Interviewer: The target is a bacterial ArsR family transcriptional regulator: MQDVDILKAFANDRRLMILEWLKQPREHFPPQVDGDLVEDGVCAVLIAEKLGITPATLSEHMRILVQAELVHGKRIKQWIFYRRNEERVAGLKQGLFASL

The starting binder is a nanobody: EVQLVESGGRLVRTGGSLRLSCAASGFTSSIAIMGWFRQAPGKEREVVAAIFLSNGRTTHASFVKGRFTISRDNAKNTVYLQMNSLKPEDTAVYYCAAFPKDEDGNTPSRHYWGQGTQVTVSS

Where do they meet?

Designer: On a largely hydrophobic surface. Binder Ile33 and Pro108 share target Phe97, and binder Phe99, Thr107 and Pro108 gather around target Phe10. Binder Arg57 forms a salt bridge with target Asp3, and binder His111 hydrogen-bonds to target Asp13. Numbering is sequential along each chain, not by an antibody scheme. All structures and binding outcomes here are computed predictions, not measurements.

Interviewer: How do Ile33Met, Ser54Leu and Pro108Ile affect the favourability of binding?

Designer: It is predicted to go down, so the start remains the parent, the design we build on. The variant has no reliable pose. Replacing binder Ile33 and Pro108 may disturb the fit around target Phe97, but no single mutation can be blamed.

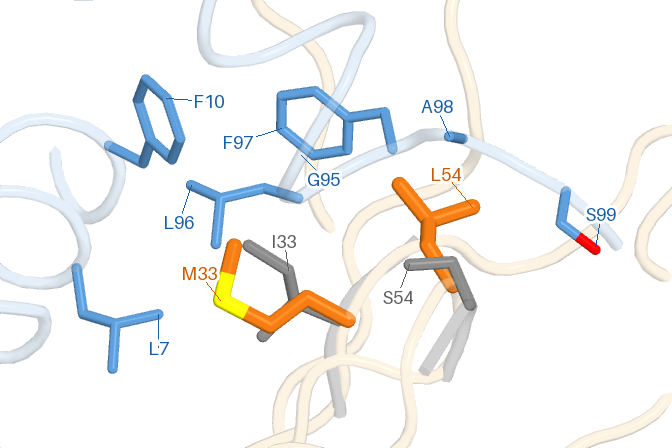
Ile33Met and Ser54Leu are overlaid on the parent's pose near target Leu7, Phe97 and Ala98, with old side chains gray, new ones orange and target residues blue. These views use one predicted model apiece and draw its polar contacts as dashes; the text goes by what most predictions agree on, which may be fewer bonds.

Interviewer: Does Thr107Leu favour binding or disfavour it?

Designer: It favours predicted binding, and this variant becomes the parent. In the binder's CDR3 loop, threonine touches only target Phe10, while leucine also reaches target Val89, Leu92 and Phe97. A longer, nonpolar side chain probably suits this greasy patch better.

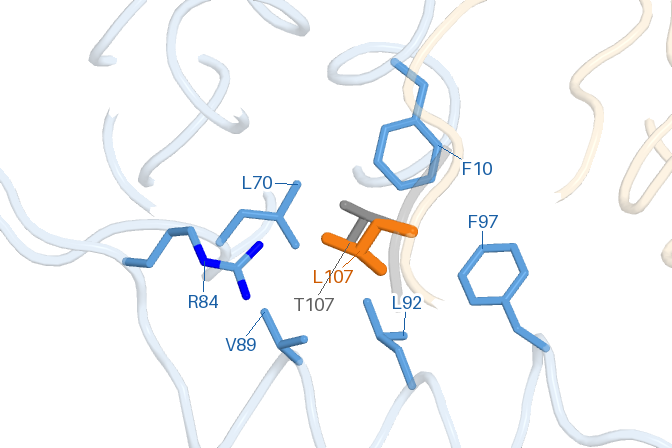
Thr107Leu is shown with target Phe10, Val89, Leu92 and Phe97.

Interviewer: With Asn106Leu, Pro108Glu and His111Leu, would the binder hold on more firmly?

Designer: No, far less firmly in the prediction, with no dependable pose. Leucine cannot reproduce binder His111's side-chain hydrogen bonding to target Asp13, and glutamate would put a charge against target Phe10 and Phe97. Either could be costly.

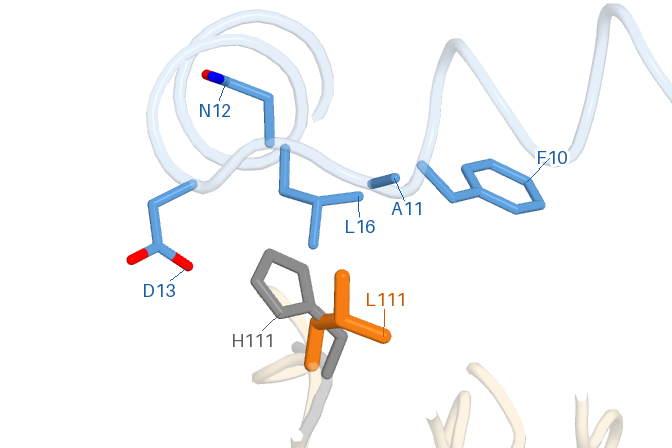
His111Leu is overlaid on the parent's pose near target Asn12, Asp13 and Leu16.

Interviewer: Can a variant with Phe52Lys, Phe99Arg and Pro108Phe out-bind the parent?

Designer: No, it is predicted to fall short. Binder Phe108 reaches new partners, including target Leu16 and Leu19, but the pose shifts and binder Ile33 and Ala50 leave target Leu7. Binder Lys52 and Arg99 also bring charges to aromatic neighbours. The new contacts apparently don't compensate.

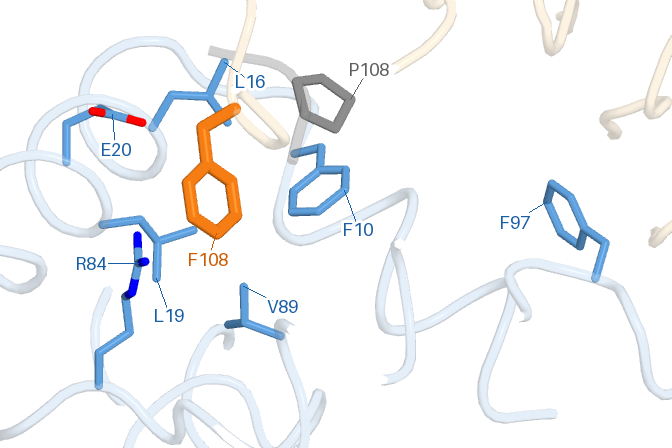
Pro108Phe is shown with target Phe10, Leu16, Leu19, Arg84 and Val89.

Interviewer: Is it true that Ser54Arg, Phe99Glu and Asn106Ser would leave binding unaffected?

Designer: No, predicted binding drops sharply, and the variant's placement is uncertain. In the parent, binder Ser54 hydrogen-bonds to the backbone of target Leu96 and Ala98, and binder Phe99 rests against target Phe10. Charged replacements plausibly suit neither spot.

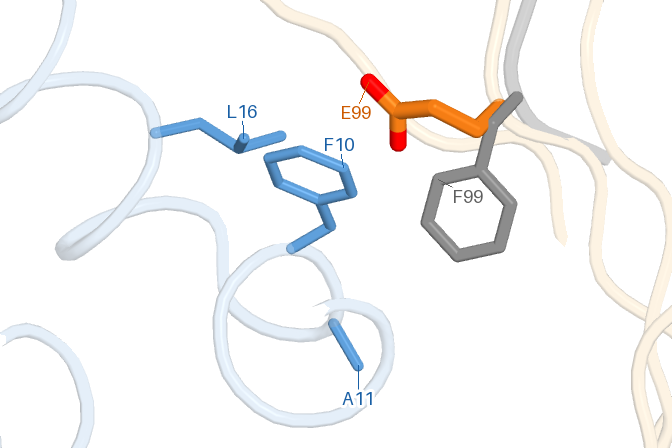
Phe99Glu is overlaid on the parent's pose near target Phe10, Ala11 and Leu16.

Interviewer: What do Phe52His, Leu107Arg and Pro108His do to the favourability of binding?

Designer: It goes down in the prediction, and the binder sits differently. Binder Arg107 meets target Ile64 instead of the patch around target Phe10, while the histidines make little contact. Losing hydrophobic side chains probably undermines the original arrangement.

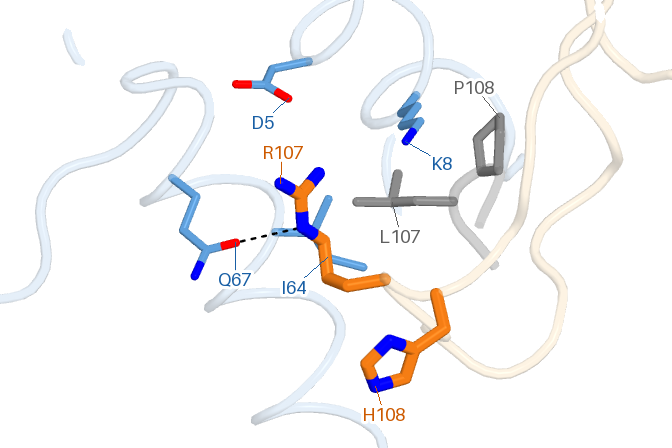
Leu107Arg and Pro108His are shown near target Ile64 and Gln67, with the parent overlaid on the variant's pose.

Interviewer: Do Glu103Phe, Leu107Ser and His111Gly favour binding or disfavour it?

Designer: They strongly disfavour predicted binding, and no trustworthy pose emerges. Binder Glu103 has no stable contact to lose, so likelier causes are removing binder Leu107 from its hydrophobic patch and binder His111 from target Asp13.

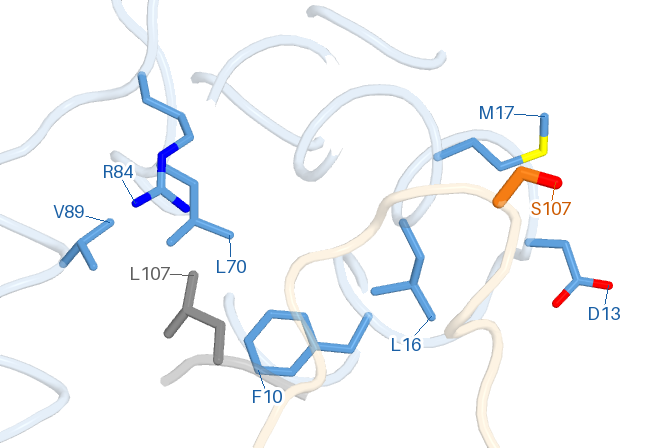
Leu107Ser is overlaid on the parent's pose near target Phe10, Leu70 and Val89.

Interviewer: Would Ile33Phe make the binder hold on more firmly?

Designer: No, the modelled hold is about as firm as before, so isoleucine stays. The ring keeps target Leu7 and Phe97 and adds target Phe10. This CDR1 position seems to tolerate more bulk without profiting from it.

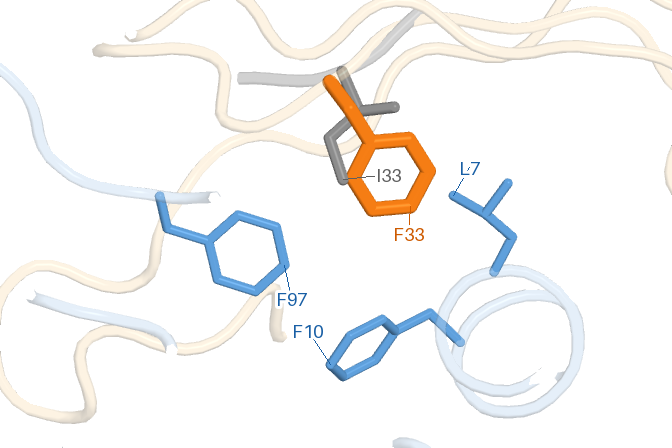
Ile33Phe is shown with target Leu7, Phe10 and Phe97.

Interviewer: Can Ile33Phe combined with Phe52Leu and Ser54Asp out-bind the parent?

Designer: No, its predicted binding falls short. Binder position 52 trades target Asp3 and Leu96 for Leu100, and binder Asp54 loses serine's hydrogen bonds to the target backbone. Since Ile33Phe alone is neutral, suspicion falls on these CDR2 mutations.

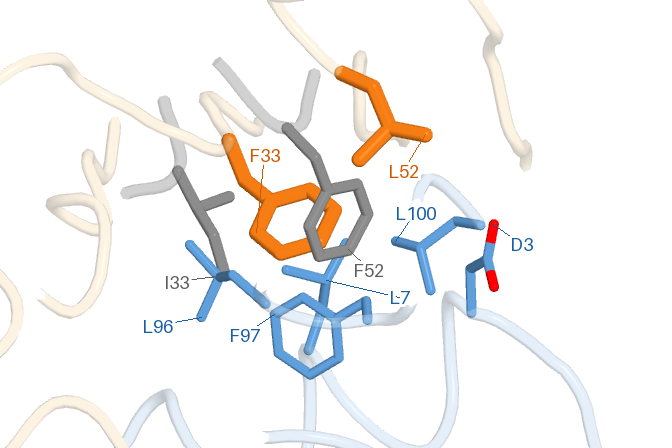
Ile33Phe and Phe52Leu are shown with target Asp3, Leu7, Leu96, Phe97 and Leu100.

Interviewer: Would Ala50Met, Phe99Glu and Arg110Tyr leave binding unaffected?

Designer: No, computed binding falls steeply, with no convincing pose to inspect. Methionine may crowd target Leu7, where alanine fits, and glutamate removes an aromatic partner of target Phe10. Binder Arg110 only grazes target Leu16 in the parent.

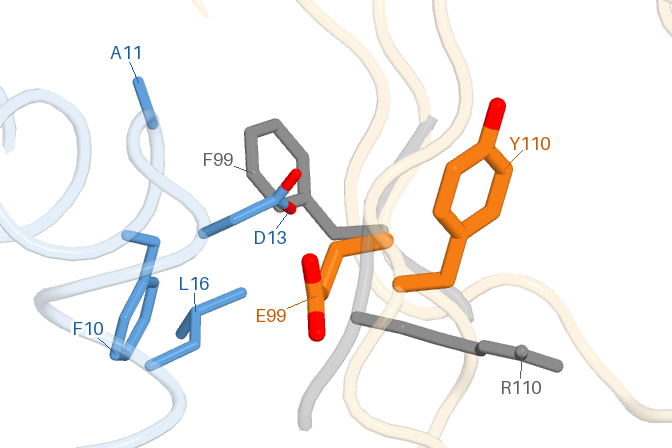
Phe99Glu and Arg110Tyr are overlaid on the parent's pose near target Phe10, Asp13 and Leu16.

Interviewer: How is the favourability of binding affected by Asn106Leu alone?

Designer: It is essentially unaffected in the prediction, so asparagine stays. Either side chain lies against target Lys93. Contacts gained elsewhere, such as binder Phe52 with target Phe97, may offset binder Leu107 losing target Leu92 and Phe97.

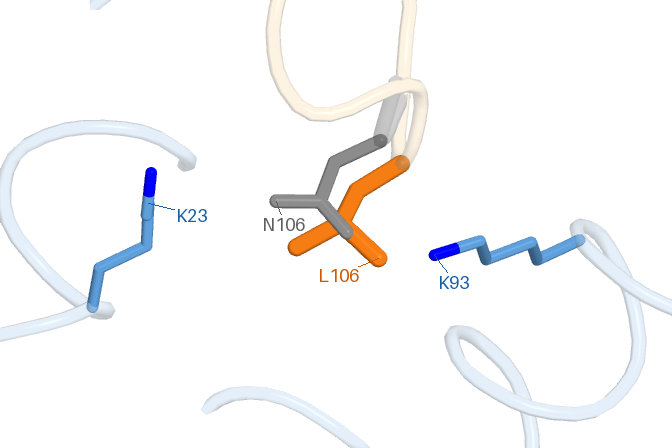
Asn106Leu is shown with target Lys23 and Lys93.

Interviewer: Do Thr59Asn, Phe99Ser and Ser109Gly favour binding or disfavour it?

Designer: They are predicted to disfavour it heavily, leaving the pose unresolved. In the parent, binder Thr59 touches target Asp3 and binder Ser109 brushes target Leu16. Binder Phe99 is replaced without adding charge here, so losing its ring may itself matter, though that isn't isolated.

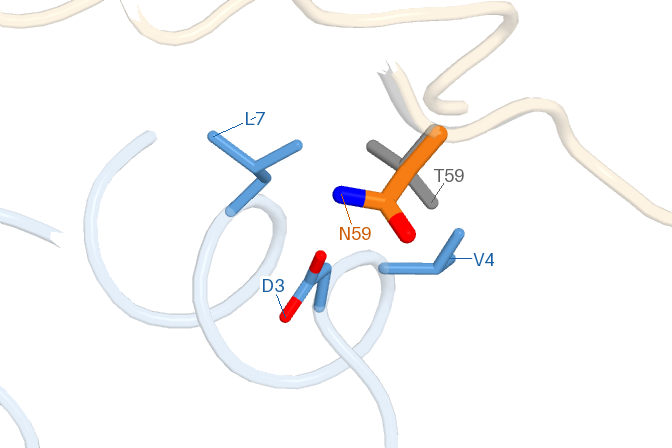
Thr59Asn is overlaid on the parent's pose near target Asp3, Val4 and Leu7.

Interviewer: With Phe52Val, Ser54Leu and His111Asp, would the grip be firmer?

Designer: No, the predicted grip is weaker, and the pose changes. Binder Asp111 pairs with target Lys8, binder Leu54 moves to target Asn12 and Asp13, and binder Val52 has no lasting partner. Repulsion between the new aspartate and target Asp13 may discourage the old pose.

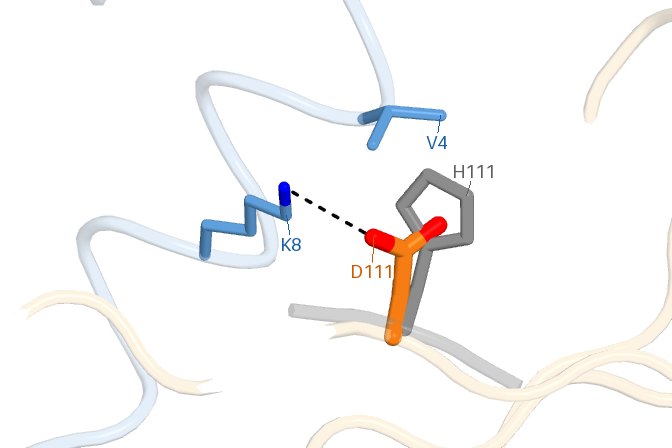
His111Asp is shown near target Val4 and Lys8, with the parent overlaid on the variant's pose.

Interviewer: Can the Leu107Trp variant out-bind the parent?

Designer: No, it falls short in the prediction. Tryptophan keeps target Phe10, Val89 and Leu92, and swaps target Phe97 for Leu70. Elsewhere, binder His111 loses its hydrogen bond to target Asp13, and binder Arg57 leaves target Leu96. The large ring may fit at the expense of the wider interface.

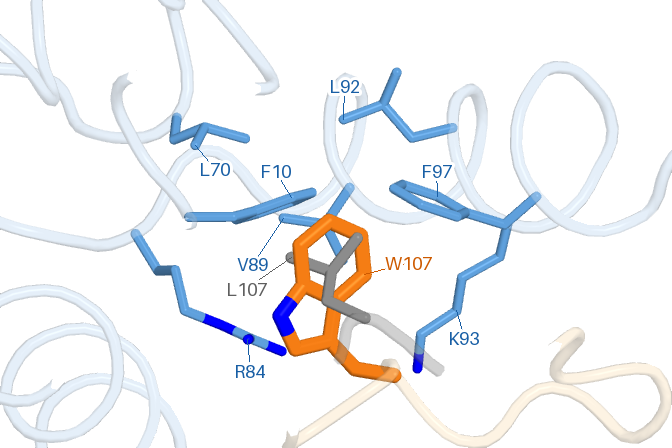
Leu107Trp is shown with target Phe10, Leu70, Val89, Leu92 and Phe97.

Interviewer: Is it true that Asn55Leu, Arg57Lys and Lys101Met would leave binding unaffected?

Designer: No, predicted binding rises greatly, and this variant becomes the parent. Binder Lys101 only skims target Phe97 and Ser99, whereas methionine settles against target Phe97 and Leu100. Binder Lys57 keeps the salt bridge to target Asp3, and binder Leu55 hardly engages. Methionine's hydrophobic packing is the likeliest explanation, but the mutations come together, so the credit is uncertain.

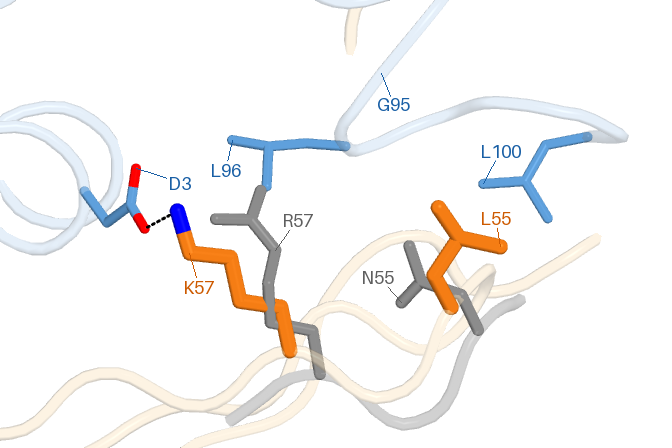
Arg57Lys and Asn55Leu are shown with target Asp3, Gly95, Leu96 and Leu100.

Interviewer: How do Ser54Val, Met101Val and Ser109Tyr affect the favourability of binding?

Designer: It is predicted to go down a long way. Binder Val101 seems too short to reach target Phe97 and Leu100, and binder Val54 lacks the hydroxyl that bonds to the backbone of target Ala98. Binder Tyr109 remains peripheral, while binder Asp102 loses its salt bridge to target Lys23.

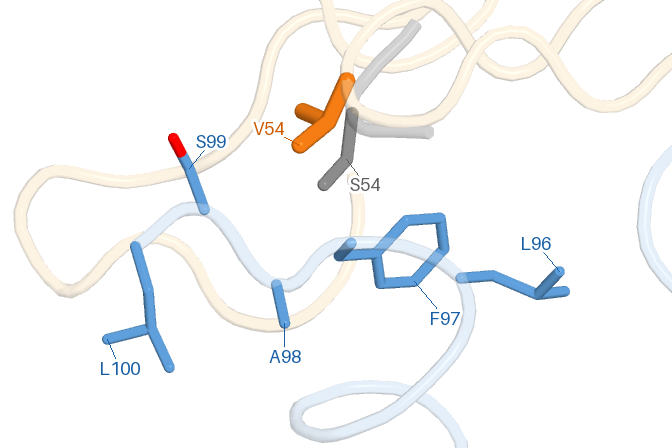
Ser54Val is shown with target Phe97, Ala98, Ser99 and Leu100.

Interviewer: Does Ser54Glu favour binding or disfavour it?

Designer: It disfavours predicted binding, so serine stays. Glutamate lies against target Ala98 and Ser99 but loses the backbone hydrogen bond and the contacts with target Phe97 and Leu100. Binder Met101 also leaves target Leu100. This suggests the spot suits a small hydrogen-bond donor.

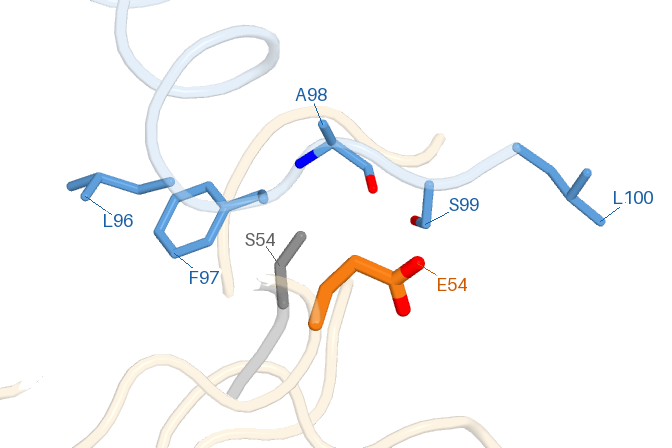
Ser54Glu is shown with target Phe97, Ala98, Ser99 and Leu100.

Interviewer: Which design comes out best overall?

Designer: The one carrying Asn55Leu, Arg57Lys, Lys101Met and Thr107Leu. Its interface is confidently modelled, and it is predicted to bind far better than the start: EVQLVESGGRLVRTGGSLRLSCAASGFTSSIAIMGWFRQAPGKEREVVAAIFLSLGKTTHASFVKGRFTISRDNAKNTVYLQMNSLKPEDTAVYYCAAFPMDEDGNLPSRHYWGQGTQVTVSS

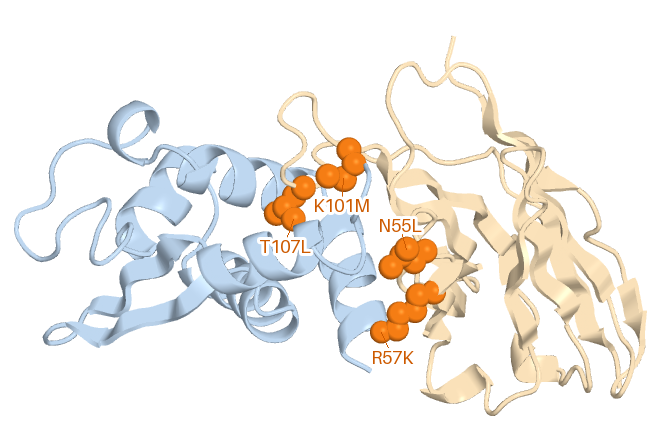
The final complex shows the target in pale blue and the binder in pale orange, with side chains that differ from the start as orange spheres.

Interviewer: What does this target want from a binder?

Designer: The predictions favour hydrophobic cover over target Leu7, Phe10 and Phe97, supplied by binder Ile33, Phe52, Phe99 and Pro108. They favour extending it with a medium-sized leucine at binder position 107, against target Phe10 and Val89, and probably a long, flexible methionine at binder position 101, against target Phe97 and Leu100.

Around that core, they favour keeping the polar matches: small binder Ser54 at the backbone of target Ala98, a positive charge at binder position 57 for target Asp3, and binder His111 for target Asp13.

They disfavour tryptophan at binder position 107 and glutamate at 54. Putting charged or small polar side chains into the hydrophobic core also looks best avoided, although that evidence comes from variants with several mutations.